# Reading the interface of a minibinder for acyl carrier protein

The target is acyl carrier protein from Pseudomonadota: MDTADIEAKVIQFIATKVENLDISTISRASKFDELGLDSMDTIQLLFDAEDNFGINFDSEEAKSFTTVGDIIAYIEKHQSPEPHKGPDASGMASDQEGT

The starting design is an 83-residue minibinder: SEFEGLSPAERRRLIRALRRKLRELREAIRELERKIRELERRIAGGEGDLEELERELAKAIREARIYAAFAEDAEERIRELRA

The predicted pose of the binder on its target:
């Protein structure tokens, strides 16, 4: 739901992989190799995103990711709005989060 | 389409880079396979928190699948460059 929150977190993860990276230059169109991320860094970025967003990347789709936007779009599609946080955005809260 | 128009020298450079990438990916897979076997052994032996161990095992398997997919992609690209 909050695209800006997803993008900011992904950029934060990228910044942990590459020293001295100017994060103000990172955009959705940025390619991983242009940012200095090798394949191993890219895979670790995927793992960080899985842990933080509670999603699972499909391995066949993930192997084709080349840009920051590819990851962000995947997260947006697979982070179900149903477990929406509600309190930060527009109060989508039902009565309960139960089990 | 991403390989069209490449000179023979550019093709060779790409193949060398892909082979280095493939070696790194295979090393990571081997390490995860070792971790998977250890987790399986601990689960079978009843060691520790079963729920936590099963979660770690599932994660390691998923991570190995990601590395394997990247390795398969690199192998496919090498075949295309050599064709």
């Amino acid at each position: 739901m909050d695209t800006a929150d997803i993008e900011a977190k992904v950029i934060q993860f990228i910044a942990t992989k590459v020293e001295n990276l100017d994060i103000s230059t990172i955009s959705r169109a940025s390619k991983f190799d242009e940012l200095g991320l090798d394949s191993m860094d890219t895979i670790q970025l995927l793992f960080d995103a899985e842990d933080n967003f509670g999603i699972n990347f499909d391995s066949e789709e993930a192997k084709s990711f080349t840009t920051v936007g590819d990851i962000i779009a995947y997260i947006e599609k697979h982070q179900s709005p149903e477990p929406h946080k509600g309190p930060d955005a527009s109060g989508m809260a039902s009565d309960q989060e139960g089990t | 389409s991403e390989f069209e128009g490449l000179s023979p020298a550019e093709r060779r450079r790409l193949i060398r880079a892909l082979r280095r990438k493939l070696r790194e990916l295979r090393e990571a897979i081997r390490e995860l396979e070792r971790k998977i076997r250890e987790l399986e052994r601990r689960i079978a032996g009843g060691e520790g928190d079963l729920e936590e161990l099963e979660r770690e095992l599932a994660k390691a398997i998923r991570e190995a699948r990601i590395y394997a997919a990247f390795a398969e992609d690199a192998e496919e690209r090498i075949r295309e460059l050599r064709a």

The site on the target is largely helical. It includes the nonpolar side chains of Met40, Ile43 and Phe47, polar residues such as Ser39, Gln44 and Ser59, and the charged Asp38, Glu50, Asp51 and Lys63. The binder faces it with two helices.

All structures and binding effects described here are computed predictions, not measurements. Each mutant is compared with the working design, the best binder up to that point.

## R65N

Binder Arg65, in helix 2, only grazes target Ser59. Is the R65N mutant predicted to lose or gain affinity relative to the starting design?

Result: Neither, and the edit is set aside. Asparagine grazes the same serine, suggesting that arginine's length and charge contribute little here.

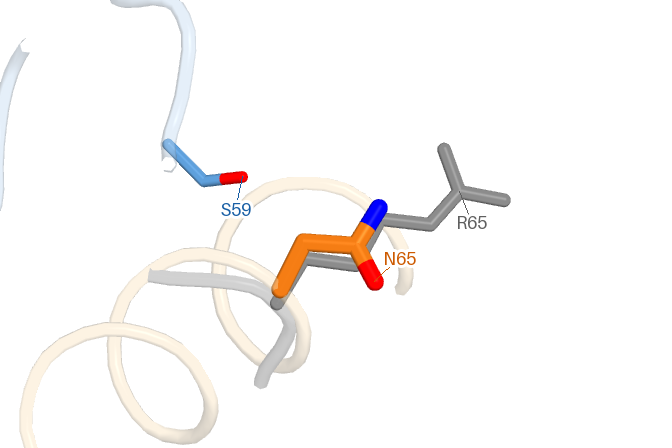
R65N beside target Ser59, with the old side chain in gray, the new one in orange and the target in blue. The close-ups each come from a single predicted structure, whose polar contacts are dashed; only those that persist from model to model count as bonds in the text.

## A69H

Binder Ala69, in helix 2, rests against target Ser59 and Lys63. In which direction, if any, does A69H move predicted binding?

Result: Sharply downward, so alanine stays. The mutant has no reliable modelled placement on the target. A histidine ring may be too bulky for a space that suits a methyl group.

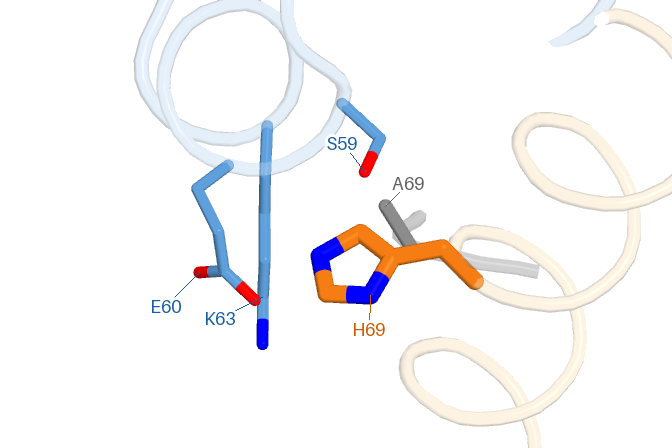
A69H with target Ser59, Glu60 and Lys63.

## F70L

Binder Phe70, in helix 2, nestles among target Ile43, Leu46, Ala62 and Lys63. Is F70L expected to raise affinity?

Result: No, it greatly reduces predicted affinity, and phenylalanine stays. No dependable bound arrangement emerges. Leucine is also hydrophobic, so the ring's size and flat shape probably matter.

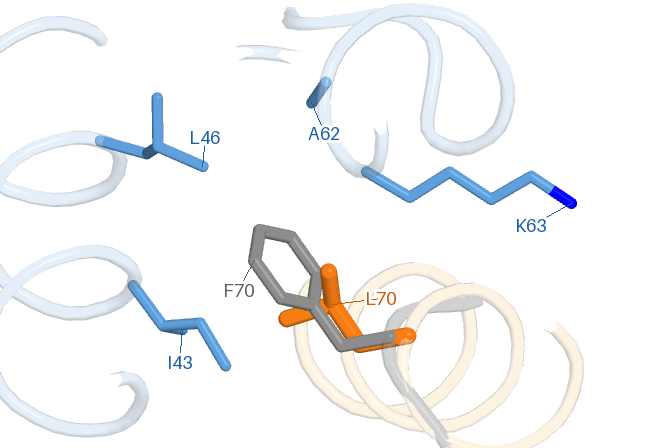
F70L laid onto the earlier design's pose, with target Ile43, Leu46, Ala62 and Lys63.

## E63R

Binder Glu63, in helix 2, lies against target Phe47. Does the E63R mutant lose or gain predicted affinity?

Result: It gains a great deal and becomes the working design. Arg63 still lies against target Phe47, hydrogen-bonds to its backbone, and forms salt bridges with target Glu50 and Asp51. Replacing a negative charge with a positive one beside these acids likely explains the gain.

Other contacts shift too. Binder Arg62 gains a hydrogen bond to the backbone of target Phe57, and binder Ile66 reaches target Phe57 and Asp58. Binder Lys21, Lys59 and Ala69 lose contacts with target Ser39, Asp51 and Ser59, respectively.

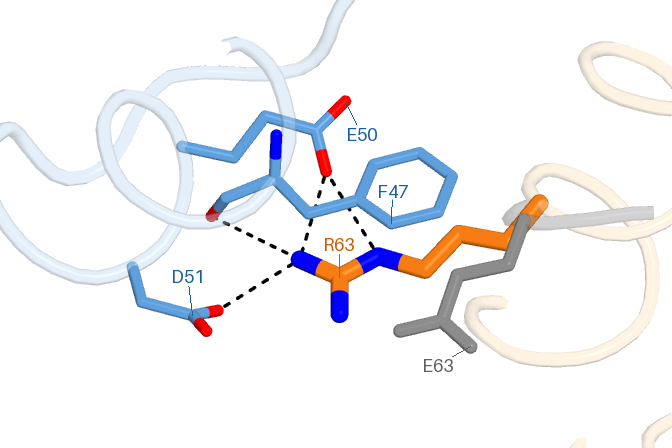
E63R with target Phe47, Glu50 and Asp51.

## K21L

Binder Lys21, in helix 1, now has no consistent partner on the target. Which way, if any, does modelled binding move with K21L?

Result: Upward: predicted binding improves, and the edit joins the working design. Leu21 settles against target Ser39 and Met40. A nonpolar side chain plausibly suits the methionine better than a flexible, charged lysine does.

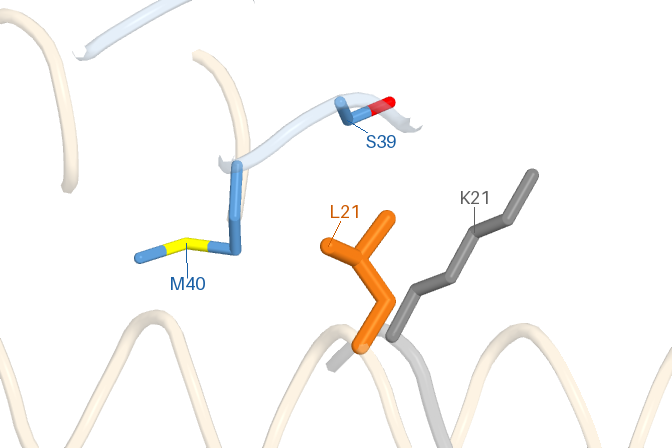
K21L with target Ser39 and Met40.

## D73W

Binder Asp73, in helix 2, makes glancing contact with target Lys63. Is D73W predicted to increase affinity?

Result: No, computed affinity falls, and aspartate stays. Tryptophan merely brushes target Ser39. The edit may leave a large ring exposed while removing a weak attraction to the lysine, though such sparse contacts cannot settle the cause.

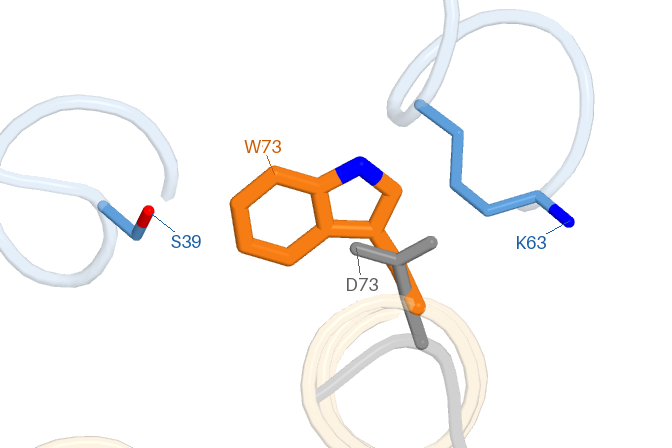
D73W with target Ser39 and Lys63.

## A17E

Binder Ala17, in helix 1, makes no lasting contact with the target. Does A17E lose or gain predicted affinity against the working design?

Result: Neither gain nor loss, so the working design is unchanged. Glutamate also finds no partner, probably because it sits too far from the target.

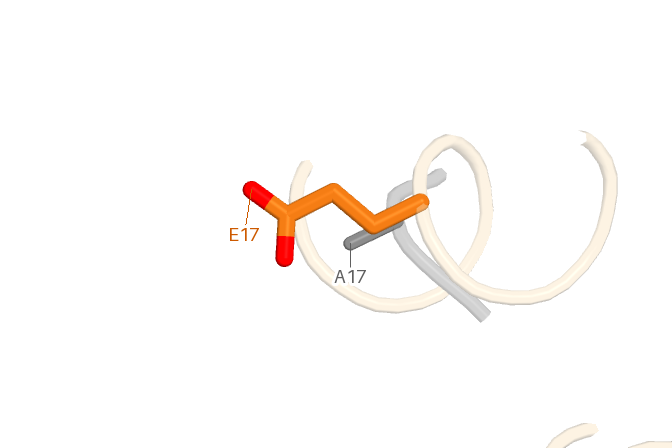
A17E, with no target residue close enough to be drawn.

## A17E+L25F

In helix 1, binder Ala17 lies clear of the target, while binder Leu25 leans on target Met40. What is the direction of any predicted binding change for A17E+L25F?

Result: Upward: modelled binding improves, and both edits are carried forward. Phe25 covers target Ser39, Met40 and Ile43, while Glu17 still has no target partner. Binder Arg20 gains a salt bridge with target Asp38, binder Leu21 shifts from target Ser39 to Asp38, and binder Ala69 loses target Lys63.

Because A17E alone makes no appreciable difference, L25F is the likely cause, its broader ring presumably burying more nonpolar surface.

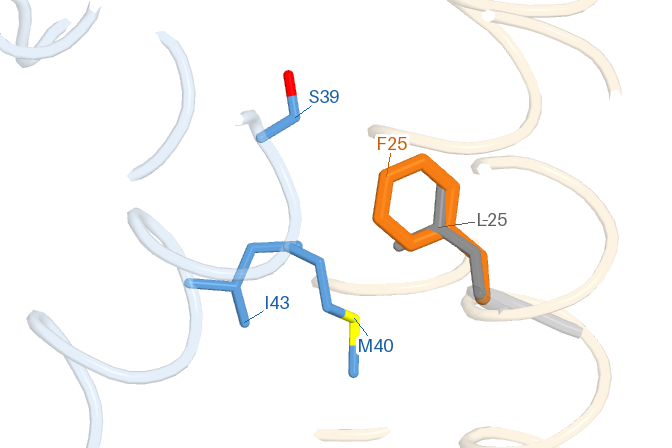
L25F with target Ser39, Met40 and Ile43, the old binder laid onto the new pose.

## A28E

Binder Ala28, in helix 1, just reaches target Met40. Is A28E an affinity-raising edit in the predictions?

Result: No, predicted affinity is about the same, and alanine stays. Glutamate touches the methionine just as lightly, and its charge can probably remain in water at this edge of the interface.

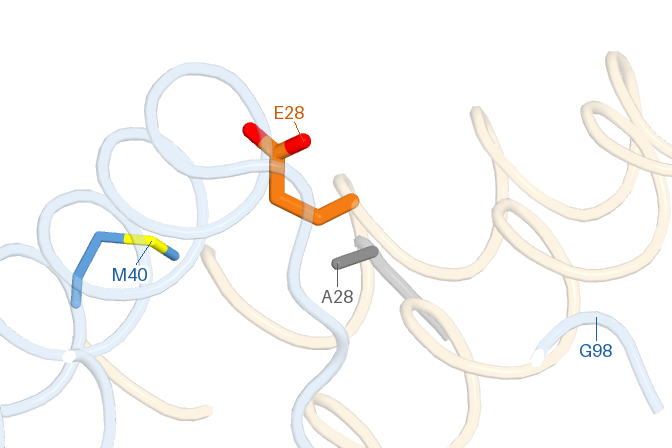
A28E with target Met40 and Gly98.

## E24G+R65N

Binder Glu24, in helix 1, sits near the like charge of target Asp38, and binder Arg65 skims target Ser59. Does E24G+R65N lose or gain computed affinity?

Result: Neither, and the pair is not kept. Gly24 lightly touches target Met40, and Asn65 makes a backbone hydrogen bond with target Ser59. That bond and the removal of repulsion look helpful, but glycine's tendency to destabilize helices may offset them.

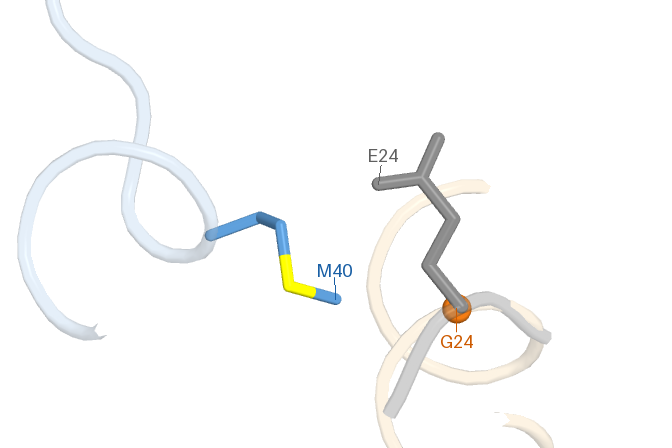
E24G with target Met40.

## Y67F

Binder Tyr67, in helix 2, presses against target Met40, Ile43 and Phe47 and hydrogen-bonds to target Gln44. In which direction, if any, does Y67F shift predicted binding?

Result: There is no clear shift, and tyrosine stays. Phenylalanine loses the hydrogen bond but preserves the nonpolar contacts, suggesting that the hydroxyl adds little to what the ring provides.

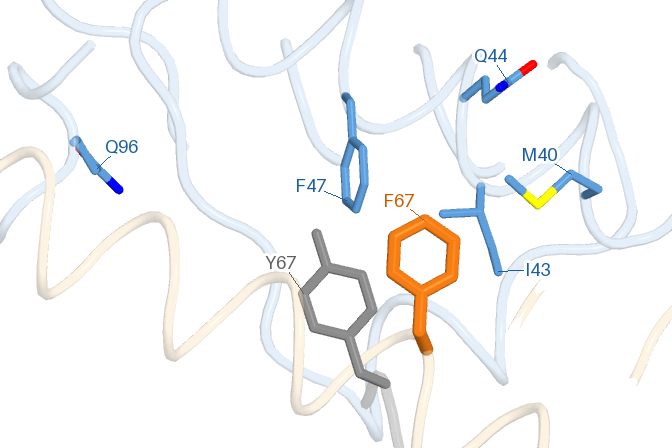
Y67F with target Met40, Ile43, Gln44, Phe47 and Gln96.

## R63P

Binder Arg63 pairs with target Glu50 and Asp51, rests on target Phe47 and hydrogen-bonds to its backbone. Is R63P expected to improve affinity?

Result: No, predicted affinity drops steeply, and arginine stays. Proline retains only the packing against target Phe47. Binder Lys59 loses a salt bridge it has regained with target Asp51, and binder Ile66 loses target Phe57 and Asp58, although binder Leu21 recovers target Ser39. The missing charge is probably costly, and proline, lacking a backbone amide hydrogen, may also distort helix 2.

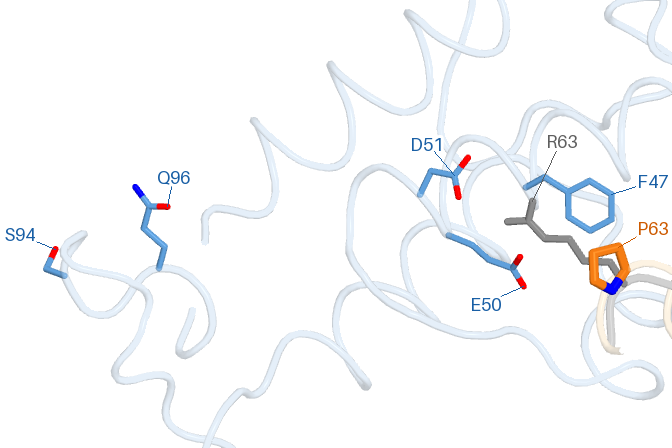
R63P with target Phe47, Glu50, Asp51, Ser94 and Gln96.

## L21W+F25S

Binder Leu21 touches target Asp38, while binder Phe25 spans target Ser39, Met40 and Ile43. Is L21W+F25S predicted to lose or gain affinity?

Result: It loses heavily, and neither edit is kept. Trp21 takes over the phenylalanine's partners, while Ser25 scarcely reaches target Met40. Binder Ala69 regains target Lys63, but binder Ile66 and Phe70 lose target Asp58 and Ser39, respectively. A ring at position 21 apparently cannot replace one at 25, although the effects of the two edits are not separated.

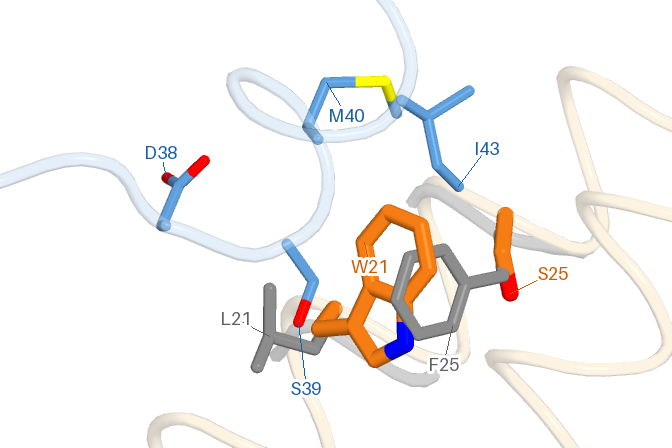
L21W+F25S with target Asp38, Ser39, Met40 and Ile43.

## K59I

Binder Lys59, in helix 2, forms a salt bridge with target Asp51. Which way, if any, does K59I move computed binding?

Result: Neither way, so lysine stays. Isoleucine makes no persistent target contact, and binder Arg63 loses its hydrogen bond to the backbone of target Phe47. The lysine's bridge seems dispensable, perhaps because Arg63 engages the same aspartate.

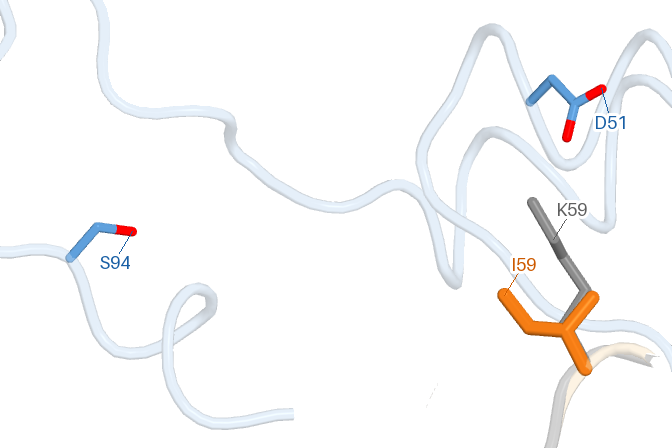
K59I with target Asp51 and Ser94.

## F25V+A28L

Binder Phe25 lies across target Ser39, Met40 and Ile43, and binder Ala28, a helical turn away, grazes that methionine. Does F25V+A28L raise predicted affinity?

Result: No, it lowers it greatly, and the working design stands. Leu28 sits against target Met40, but Val25 only skims target Met40 and Ile43. Binder Arg20, Leu21 and Glu24 all disengage from target Asp38, while binder Leu21, Ala69 and Phe70 pick up target Ser39, Ser59 and Leu46, respectively.

Losing the ring at position 25 is a plausible cause, consistent with L21W+F25S, but the bulkier Leu28 may contribute.

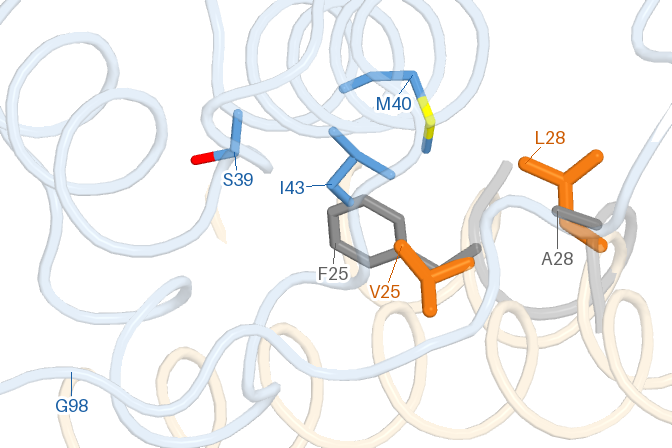
F25V+A28L with target Ser39, Met40, Ile43 and Gly98.

## E31M

Binder Glu31, in helix 1, has no regular contact with the target. Does the E31M mutant lose or gain modelled affinity?

Result: Neither, and glutamate stays. Methionine is equally unengaged, so its nonpolar surface probably goes unused.

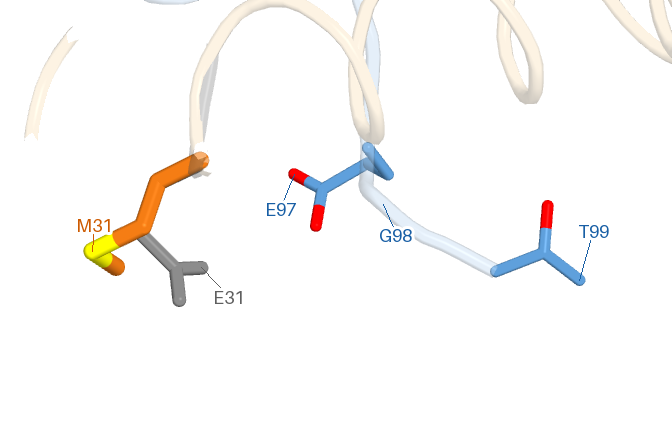
E31M with target Glu97, Gly98 and Thr99.

## E52Y

Binder Glu52, in helix 2, lacks a stable partner on the target. What is the direction of any predicted binding change for E52Y?

Result: There is essentially no change, and the edit is left out. Tyrosine finds no partner either, suggesting that a ring offers little without a surface to cover.

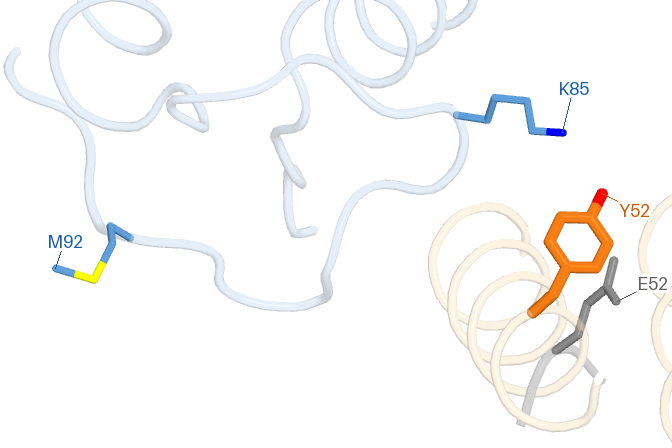
E52Y with target Lys85 and Met92.

## The final design: A17E+K21L+L25F+E63R

The best design of the series, predicted to bind far better than the start and modelled with a confident interface, is: SEFEGLSPAERRRLIRELRRLLREFREAIRELERKIRELERRIAGGEGDLEELERELAKAIRRARIYAAFAEDAEERIRELRA

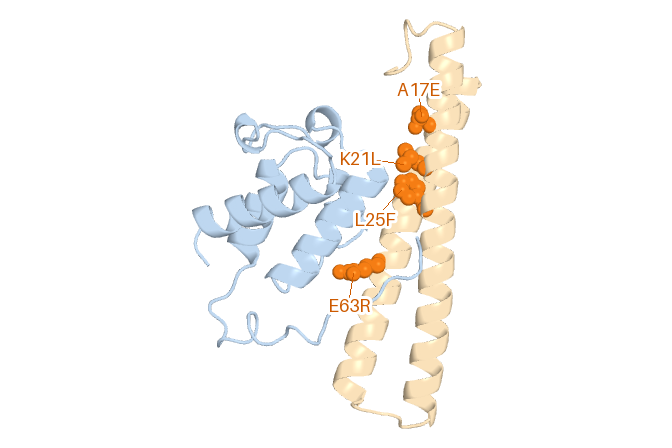
The whole final complex, with the target in pale blue, the binder in pale orange and side chains that differ from the start as orange spheres.

## What this target wants from a binder

The predictions favor broad nonpolar coverage of target Met40, Ile43 and Phe47, supplied by aromatic rings at binder positions 25, 67 and 70 together with binder Ile66, which is never varied. Phenylalanine is preferred to leucine at 70 and apparently at 25, while either tyrosine or phenylalanine serves at 67. Leucine is favored over lysine at 21.

They also favor arginine at binder position 63, where it can reach target Glu50 and Asp51. Binder Arg20 and Arg62 add salt bridges to target Asp38 and Glu50, respectively, though their value is untested. The edits tried at binder positions 17, 24, 31, 52, 59 and 65 appear to matter little.

In the binder, the predictions argue against glutamate or proline at 63, histidine in place of the small Ala69, tryptophan at 73, and shrinking Phe25 while adding bulk at a neighboring position.